The target, a ribosomal protein/NADH dehydrogenase domain-containing protein from Cafeteria roenbergensis, has this sequence: MARGKTLFDVVFRMTNYGVESHVTRKCWLKHPGTFLRVTEVQPNPRDGMRGEISGVMRFRGRAAADEAPERIRSALKREWVLLWDSARNEVVVPQELKAMPQDVQDAWEVAYFAPAREASKAPGSEKVATVHTGARAISGTSAAFDERLAAGRAAVEAAADRA

The starting binder is a nanobody, numbered sequentially along its chain: QVQLQESGGGLVQAGGSLRLSCAASGSISGLDAVGWYRQAPGKQREFVAISAGGSTFYAGSVKGRFTISRDNAKNTVYLQMNSLEPEDTAVYYCNVDTPEGSYWGQGTQVTVSA

Structure prediction before any mutation:
Amino acid sequence: MARGKTLFDVVFRMTNYGVESHVTRKCWLKHPGTFLRVTEVQPNPRDGMRGEISGVMRFRGRAAADEAPERIRSALKREWVLLWDSARNEVVVPQELKAMPQDVQDAWEVAYFAPAREASKAPGSEKVATVHTGARAISGTSAAFDERLAAGRAAVEAAADRA
Amino acid sequence: QVQLQESGGGLVQAGGSLRLSCAASGSISGLDAVGWYRQAPGKQREFVAISAGGSTFYAGSVKGRFTISRDNAKNTVYLQMNSLEPEDTAVYYCNVDTPEGSYWGQGTQVTVSA
Repeated sequence: MARGKTLFDVVFRMTNYGVESHVTRKCWLKHPGTFLRVTEVQPNPRDGMRGEISGVMRFRGRAAADEAPERIRSALKREWVLLWDSARNEVVVPQELKAMPQDVQDAWEVAYFAPAREASKAPGSEKVATVHTGARAISGTSAAFDERLAAGRAAVEAAADRA
Repeated sequence: QVQLQESGGGLVQAGGSLRLSCAASGSISGLDAVGWYRQAPGKQREFVAISAGGSTFYAGSVKGRFTISRDNAKNTVYLQMNSLEPEDTAVYYCNVDTPEGSYWGQGTQVTVSA
């Protein structure tokens, strides 16, 4: 039986440790448009497979009440999946989502994947900024991708809630 | 399997306050989503507030009036509801997402009279 991936497994081999990439958790797949944008990664110099990861969360398309980055305390759980590789500008539909009911898949398409694909084609989408301070990578200013992704929020909120 | 027990509902006049509690009877591990939904008669269940990943999220209709919090040591989630309006009348449900599954409480009735 295949084991799931920790957040470190997903992002640590990516360019800039996956800063600006979007990830979600298997348990969040029932909540279309729920994901984390990785904003900061500080590798542990003693253990290159560990460190501190911070991000900003969207829940069902909604921005948090406080959009300040938060340290991700669940990074070691084996349930993380990639949605968007920022460095490659590559949108990824997780296999775990394909096993969900069709209305959940359709809601994810409206809430995330359609707008993400459109954003990835927009002028300037390849200019995702990342700032380095010493050994850590920090998210810089992001523009076109995030603007287009936000356009799907109303549709996400209109989607049927499946509990 | 986790069981959830809501409490704190009742009848309150418009402008009043209530505090809902949701106590988990089993172990909740990790930083999963915990929150509150509500369902008014004849309407679909709607999102109210959630705490996940150190962040909080609110439906637009309750932002500024409701506050979600949690006490991880007591495995309890709270919803402080201020400035209640008749439109807040609904059954309020606690919901918890864990790696093992999604769990719902039985609901608690909140009725706001004019």

The site on the target includes Cys27 and Trp28 in a helix, Arg25 and Met57 in strands, and loops bearing Lys30, Phe59 and Ser74. At the start, the binder's CDR2 lies against the target stretch from Met57 to Ala65, CDR1 meets Arg25, and CDR3 reaches Lys30. All structures and binding outcomes here are computer predictions, not measurements. Each mutant is built on, and compared with, the best design so far, called the incumbent.

True or false: A33M with G53Y strengthens binding to the target? True, predicted binding improves, and this mutant becomes the incumbent. In CDR1, Ala33 has no lasting contact, whereas methionine reaches target Trp28 and Phe59. In CDR2, Gly53 only grazes the target, whereas tyrosine hydrogen-bonds to its Arg25 and Ser74 and rests against Trp28, Leu36 and Ile72. Both larger side chains probably fill vacant space around Trp28, though neither can be credited separately.

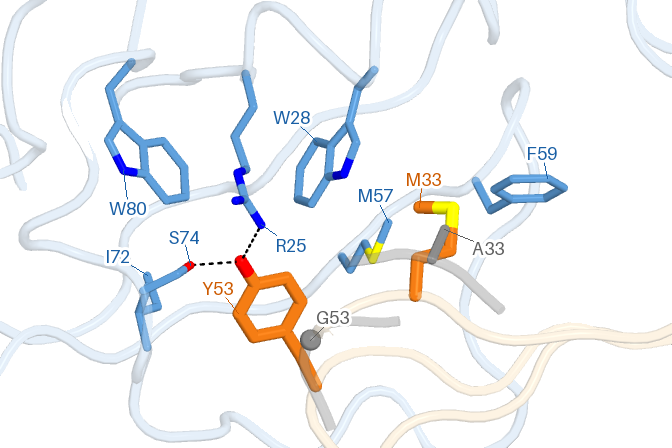
G53Y and A33M, with old side chains gray, new ones orange, and target residues including Arg25, Trp28, Phe59 and Ser74 blue. Throughout, dashed lines are the polar contacts of just the one model drawn; the description keeps to bonds found in a majority of the models.

If the incumbent acquires D32Q and F57M, which way does binding move? Sharply downward, the prediction says. Binder Asp32 normally forms a salt bridge with target Arg25 and a hydrogen bond to Ser74. Binder Phe57, in CDR2, nestles among target Met57, Arg58, Phe59, Arg62, Ala63 and Ala64. The mutant cannot be reliably placed on the target, and the lost charge, the lost ring or both could be responsible.

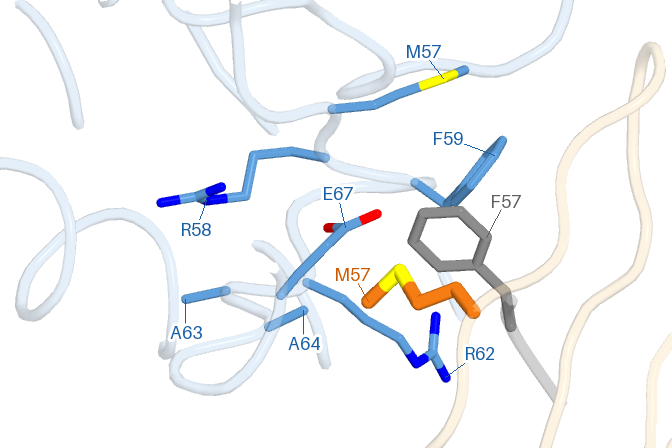
F57M beside target Met57, Arg58, Phe59 and Arg62.

What is your best estimate: does F57L strengthen, weaken or preserve binding? It weakens it greatly, by the computed estimate. Leucine is hydrophobic too, yet no dependable bound arrangement emerges. Since this mutation stands alone, it suggests that the target surface from Met57 to Ala64 needs the broad, flat ring of phenylalanine.

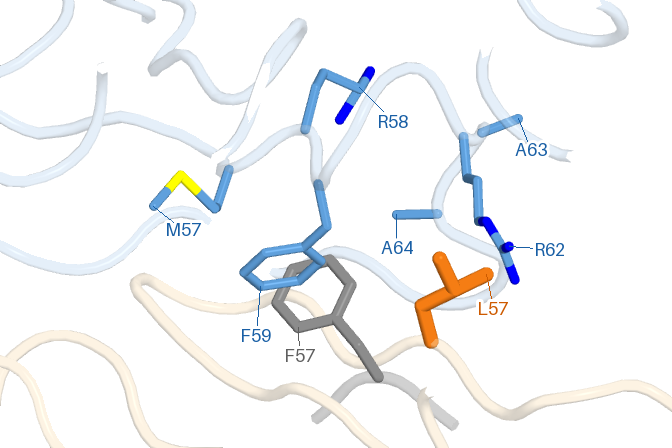
F57L among target Met57, Phe59, Arg62 and Ala64.

Is the mutant carrying P99G and S102E a stronger or weaker binder than the incumbent? Stronger, as modelled, so both CDR3 mutations are kept. Binder Pro99 leans on target Cys27 and Glu79, which glycine merely brushes, and Glu102, like the serine before it, only skims target Lys30. Elsewhere, binder Thr98 gains a backbone hydrogen bond to target Lys77, and binder Leu31 meets target Arg73. However, binder Asp32 loses its salt bridge, and binder Asp97 loses its packing against target Lys30 and hydrogen bond to His31. Glycine may let the loop settle differently, and glutamate may suit the nearby lysine, but the contacts do not clearly explain the gain.

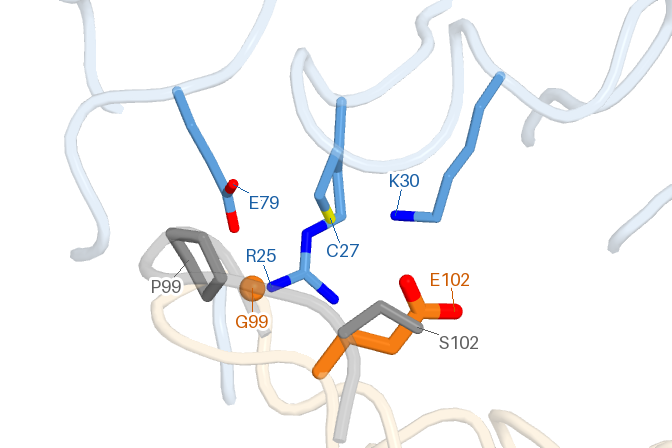
P99G and S102E near target Arg25, Cys27, Lys30 and Glu79.

Does a mutant with F57L and D97E bind more tightly than the incumbent? No, it is predicted to bind far less tightly. Glutamate could in principle preserve the salt bridge from binder Asp97 to target Lys30, but the complex is too uncertain to tell. F57L is already damaging alone and may account for the whole loss.

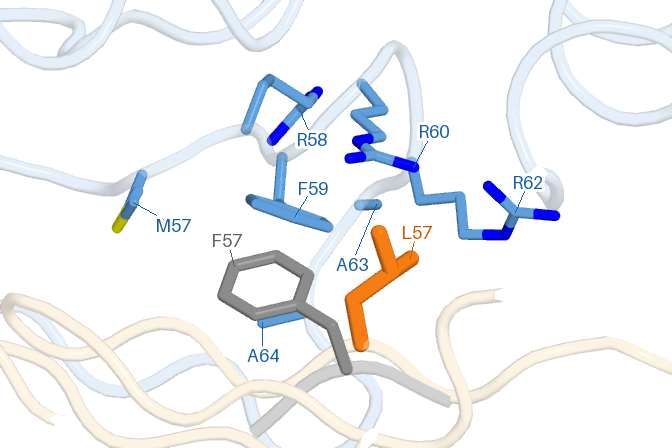
F57L laid onto the incumbent's pose, with target Met57, Phe59 and Arg62.

True or false: G54D with F57S strengthens binding? False; computed binding gets weaker, and the nanobody sits differently. In CDR2, Gly54 hardly reaches target Glu70, while Asp54 forms salt bridges with target Arg25 and Lys77. Binder Ser57 makes only glancing contacts in place of the ring's extensive packing. The new charge pairs apparently cannot repay what is lost.

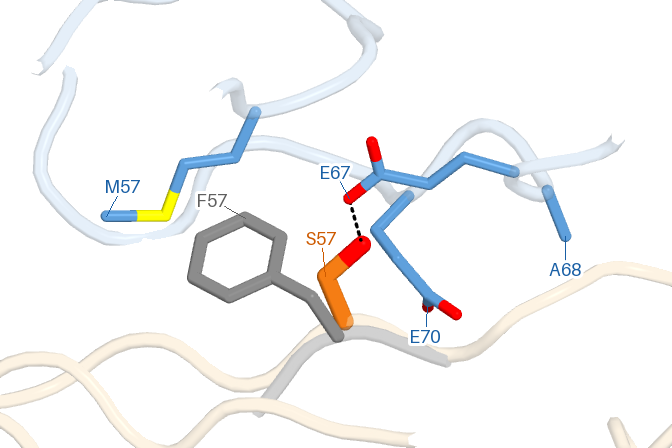
F57S with the old binder laid onto the new pose, near target Met57, Glu67, Ala68 and Glu70.

Suppose the incumbent takes on S55K and F57I: where does binding go? Steeply down, by prediction, with no trustworthy placement of the mutant. Binder Ser55 in CDR2 only brushes target Ala64, Asp66 and Ala68, so it has little contact to lose. Trading the Phe57 ring for branched isoleucine is the likelier cause, although the lysine may contribute.

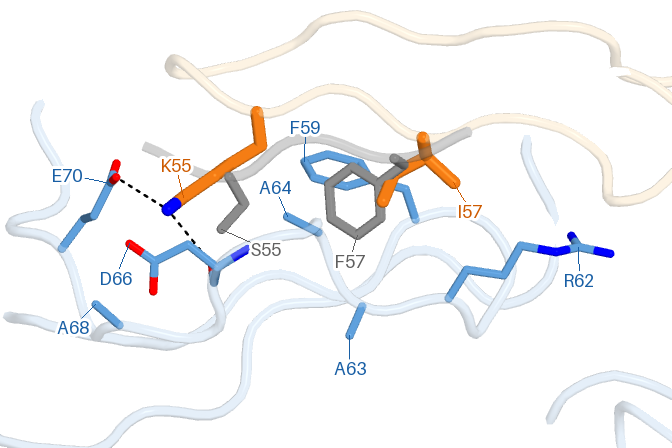
F57I and S55K near target Phe59, Arg62, Ala64 and Asp66.

Would you expect M33I to strengthen, weaken or preserve binding? It weakens it, by this prediction. Binder Met33 touches both Trp28 and Phe59 on the target, while isoleucine keeps Trp28 but exchanges Phe59 for Met57. The longer, more flexible methionine seems better able to span the two aromatic rings.

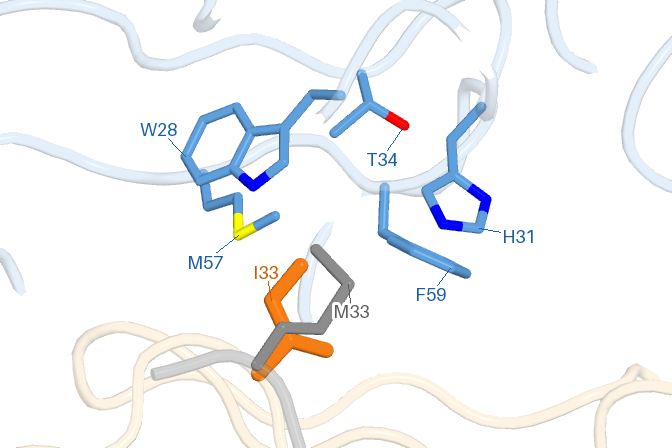
M33I beside target Trp28, Met57 and Phe59.

Do G54I and G99L together make a stronger or weaker binder? Weaker in the model, despite added contacts. Binder Ile54 now presses against target Glu70 and makes a backbone hydrogen bond to it, and binder Leu99 covers target Cys27, Lys77 and Glu79. The binder's Asp32 salt bridge and Asp97 hydrogen bond return, but its Leu31 and Thr98 contacts disappear. The contacts leave the result unexplained; perhaps one or both glycines allow backbone shapes that bulkier residues resist.

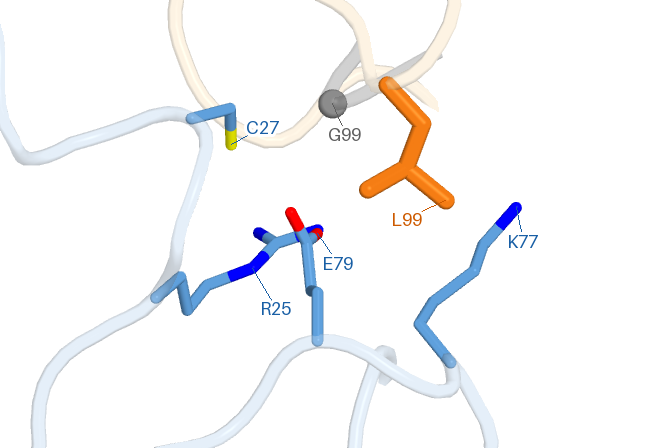
G99L near target Arg25, Cys27, Lys77 and Glu79.

Does the F57M mutant hold the target more tightly than the incumbent does? No, its expected hold is much looser, and no convincing complex forms. This isolates a mutation earlier paired with D32Q and shows that it suffices for a large predicted loss. Flexible methionine, like leucine, seems unable to reproduce the ring's fit against the target.

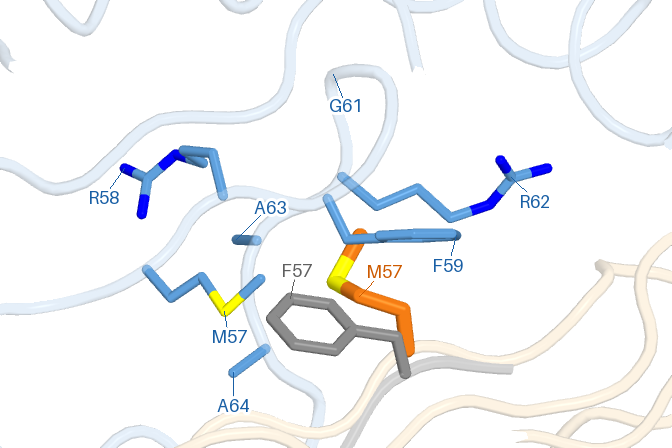
F57M laid onto the incumbent's pose, with target Met57, Phe59, Arg62 and Ala63.

True or false: Y53G with F57D improves binding? False; predicted binding falls a long way, and the nanobody shifts. Glycine gives up the tyrosine's hydrogen bonds to target Arg25 and Ser74 and its contact with Trp28. Binder Asp57 finds a salt bridge with target Arg60, but the ring's packing is gone, and framework Phe47 parts from target Phe59 and Arg62. Removing two aromatic anchors probably outweighs the new contacts, including those made by binder Leu31 and Met33.

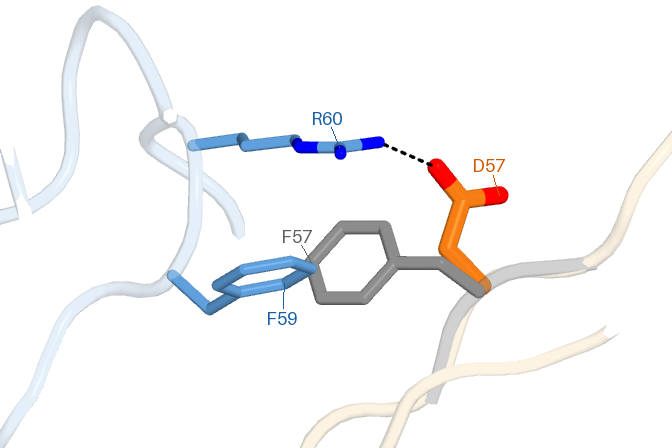
F57D with the old binder laid onto the new pose, beside target Phe59 and Arg60.

If F57V and A59H enter the incumbent, in which direction does binding move? Far downward, as computed, leaving the mutant's position unresolved. Binder Ala59 in CDR2 scarcely meets target Arg62, and histidine's own effect there is unknown. Valine is much smaller than phenylalanine, so lost packing at binder position 57 is a plausible explanation.

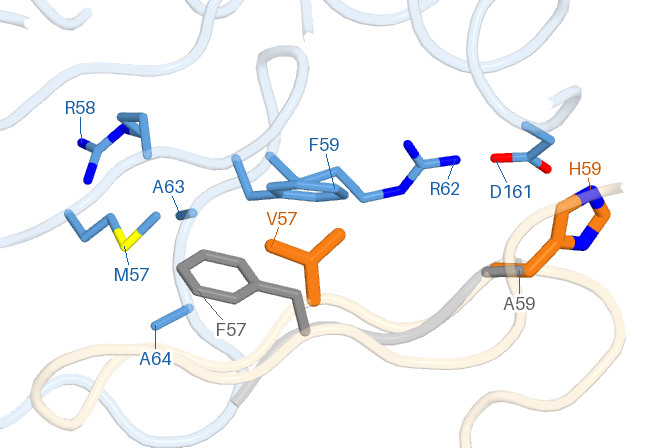
F57V and A59H laid onto the incumbent's pose, near target Met57, Phe59 and Arg62.

By your estimate, does I50F strengthen, weaken or preserve binding? It weakens it severely, according to the model. Binder Ile50 in CDR2 sits against target Phe59, yet phenylalanine in its place keeps no stable target contact. An aromatic neighbour does not guarantee stacking, and the larger, rigid ring probably fails to fit where isoleucine does.

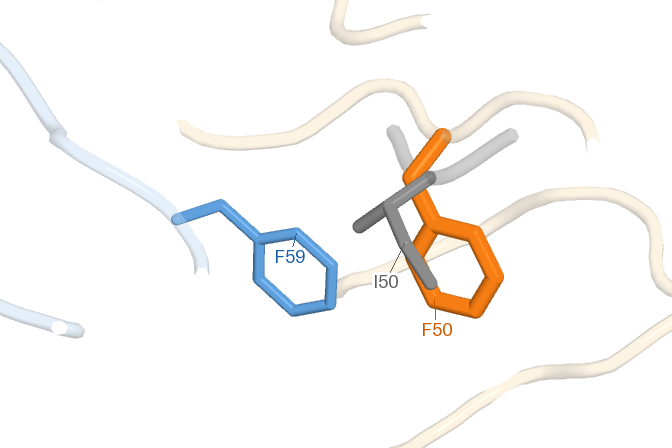
I50F beside target Phe59.

Is the mutant with L31I and F57D stronger or weaker than the incumbent? Weaker, by prediction. In CDR1, isoleucine loses the contact that Leu31 makes with target Arg73. Binder Asp57 forms a salt bridge with target Arg62 and touches Ala64, but lies near the like-charged Glu157. Binder Tyr53 trades its hydrogen bond to target Arg25 for a backbone one with Met57, among other rearrangements. Again a charge pair seems a poor substitute for the ring, though the two mutations are not separated.

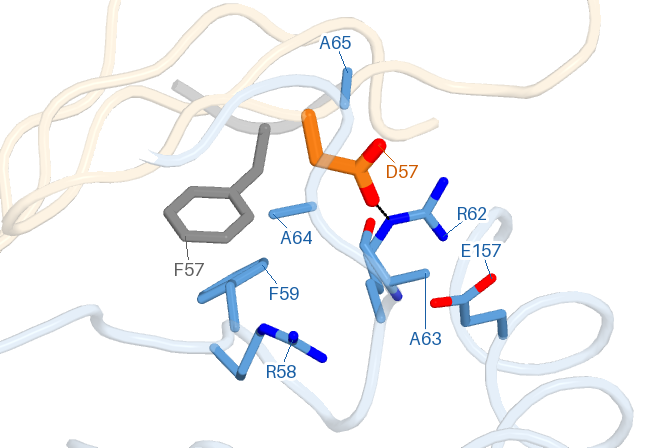
F57D near target Phe59, Arg62, Ala64 and Glu157.

With A59E and D97W, does the nanobody bind more tightly? No, far less tightly in the prediction. Binder Glu59 finds no steady partner, even though alanine there lies near target Arg62. Binder Trp97 rests on target Cys27 and Lys30 but sacrifices the aspartate's salt bridge to that lysine, and the binder's Leu31 and Thr98 contacts go too. New contacts from binder Asp32 and Met33 apparently do not compensate, and either mutation could be at fault.

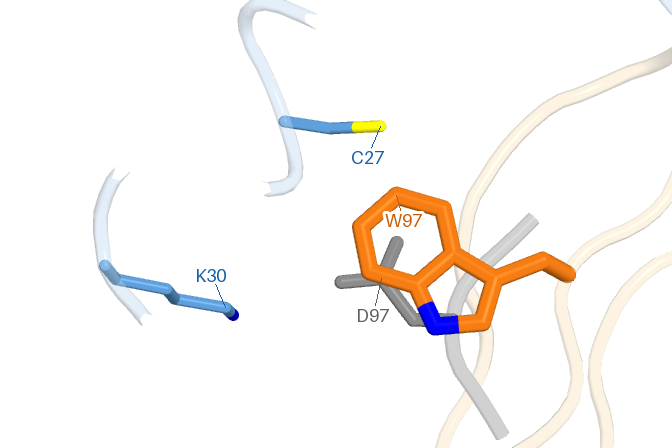
D97W beside target Cys27 and Lys30.

True or false: A52L strengthens binding to the target? True, modelled binding improves, and this mutant becomes the incumbent. In CDR2, Ala52 touches only target Met57, while leucine also reaches Trp28. Binder Asp32 gains salt bridges with target Arg25 and Arg73 and a hydrogen bond to Ser74, as binder Leu31 leaves Arg73. Leucine probably fills a hydrophobic gap and may help seat CDR1.

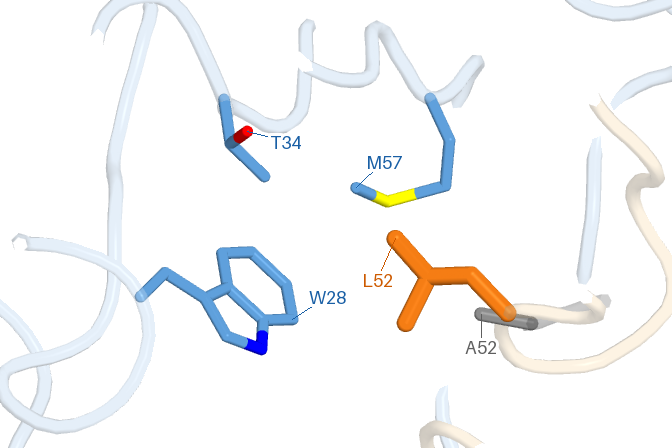
A52L beside target Trp28, Thr34 and Met57.

The best design overall carries A33M, A52L, G53Y, P99G and S102E, and is predicted to bind far better than the start, through a confidently modelled interface: QVQLQESGGGLVQAGGSLRLSCAASGSISGLDMVGWYRQAPGKQREFVAISLYGSTFYAGSVKGRFTISRDNAKNTVYLQMNSLEPEDTAVYYCNVDTGEGEYWGQGTQVTVSA

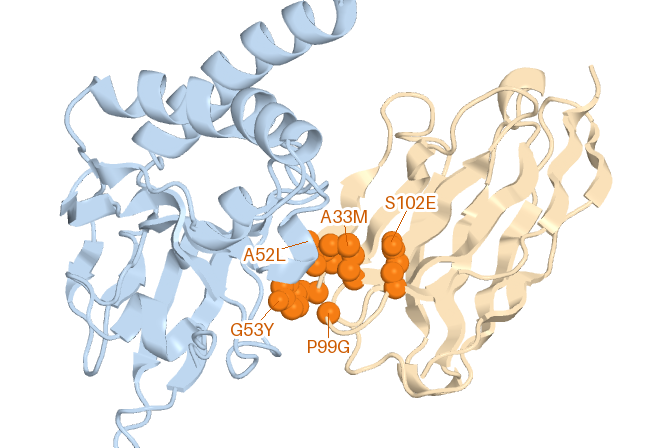
The final complex, with the target pale blue, the binder pale orange and side chains that differ from the start as orange spheres.

For this target, the predictions favor a closely fitted hydrophobic centre supplied mostly by CDR2. Binder Phe57 is the clearest requirement, since every mutant lacking it fares worse. Around target Trp28, Met57 and Phe59, the preferred binder residues are a long, flexible methionine at 33, isoleucine at 50 and leucine at 52, supported by framework Phe47. Binder Tyr53 adds both a ring and hydrogen bonds, although it is never tested alone.

Around that centre, the favored design sets acidic side chains against the target's basic ones: binder Asp32 pairs with Arg25 and Arg73, and binder Asp97 and Glu102 both end up paired with Lys30. It also keeps glycines at binder positions 54 and 99. The predictions argue against replacing the ring at 57 with an aliphatic or small polar side chain, putting phenylalanine at 50 or isoleucine at 33, and adding bulk or salt bridges at the expense of the existing fit.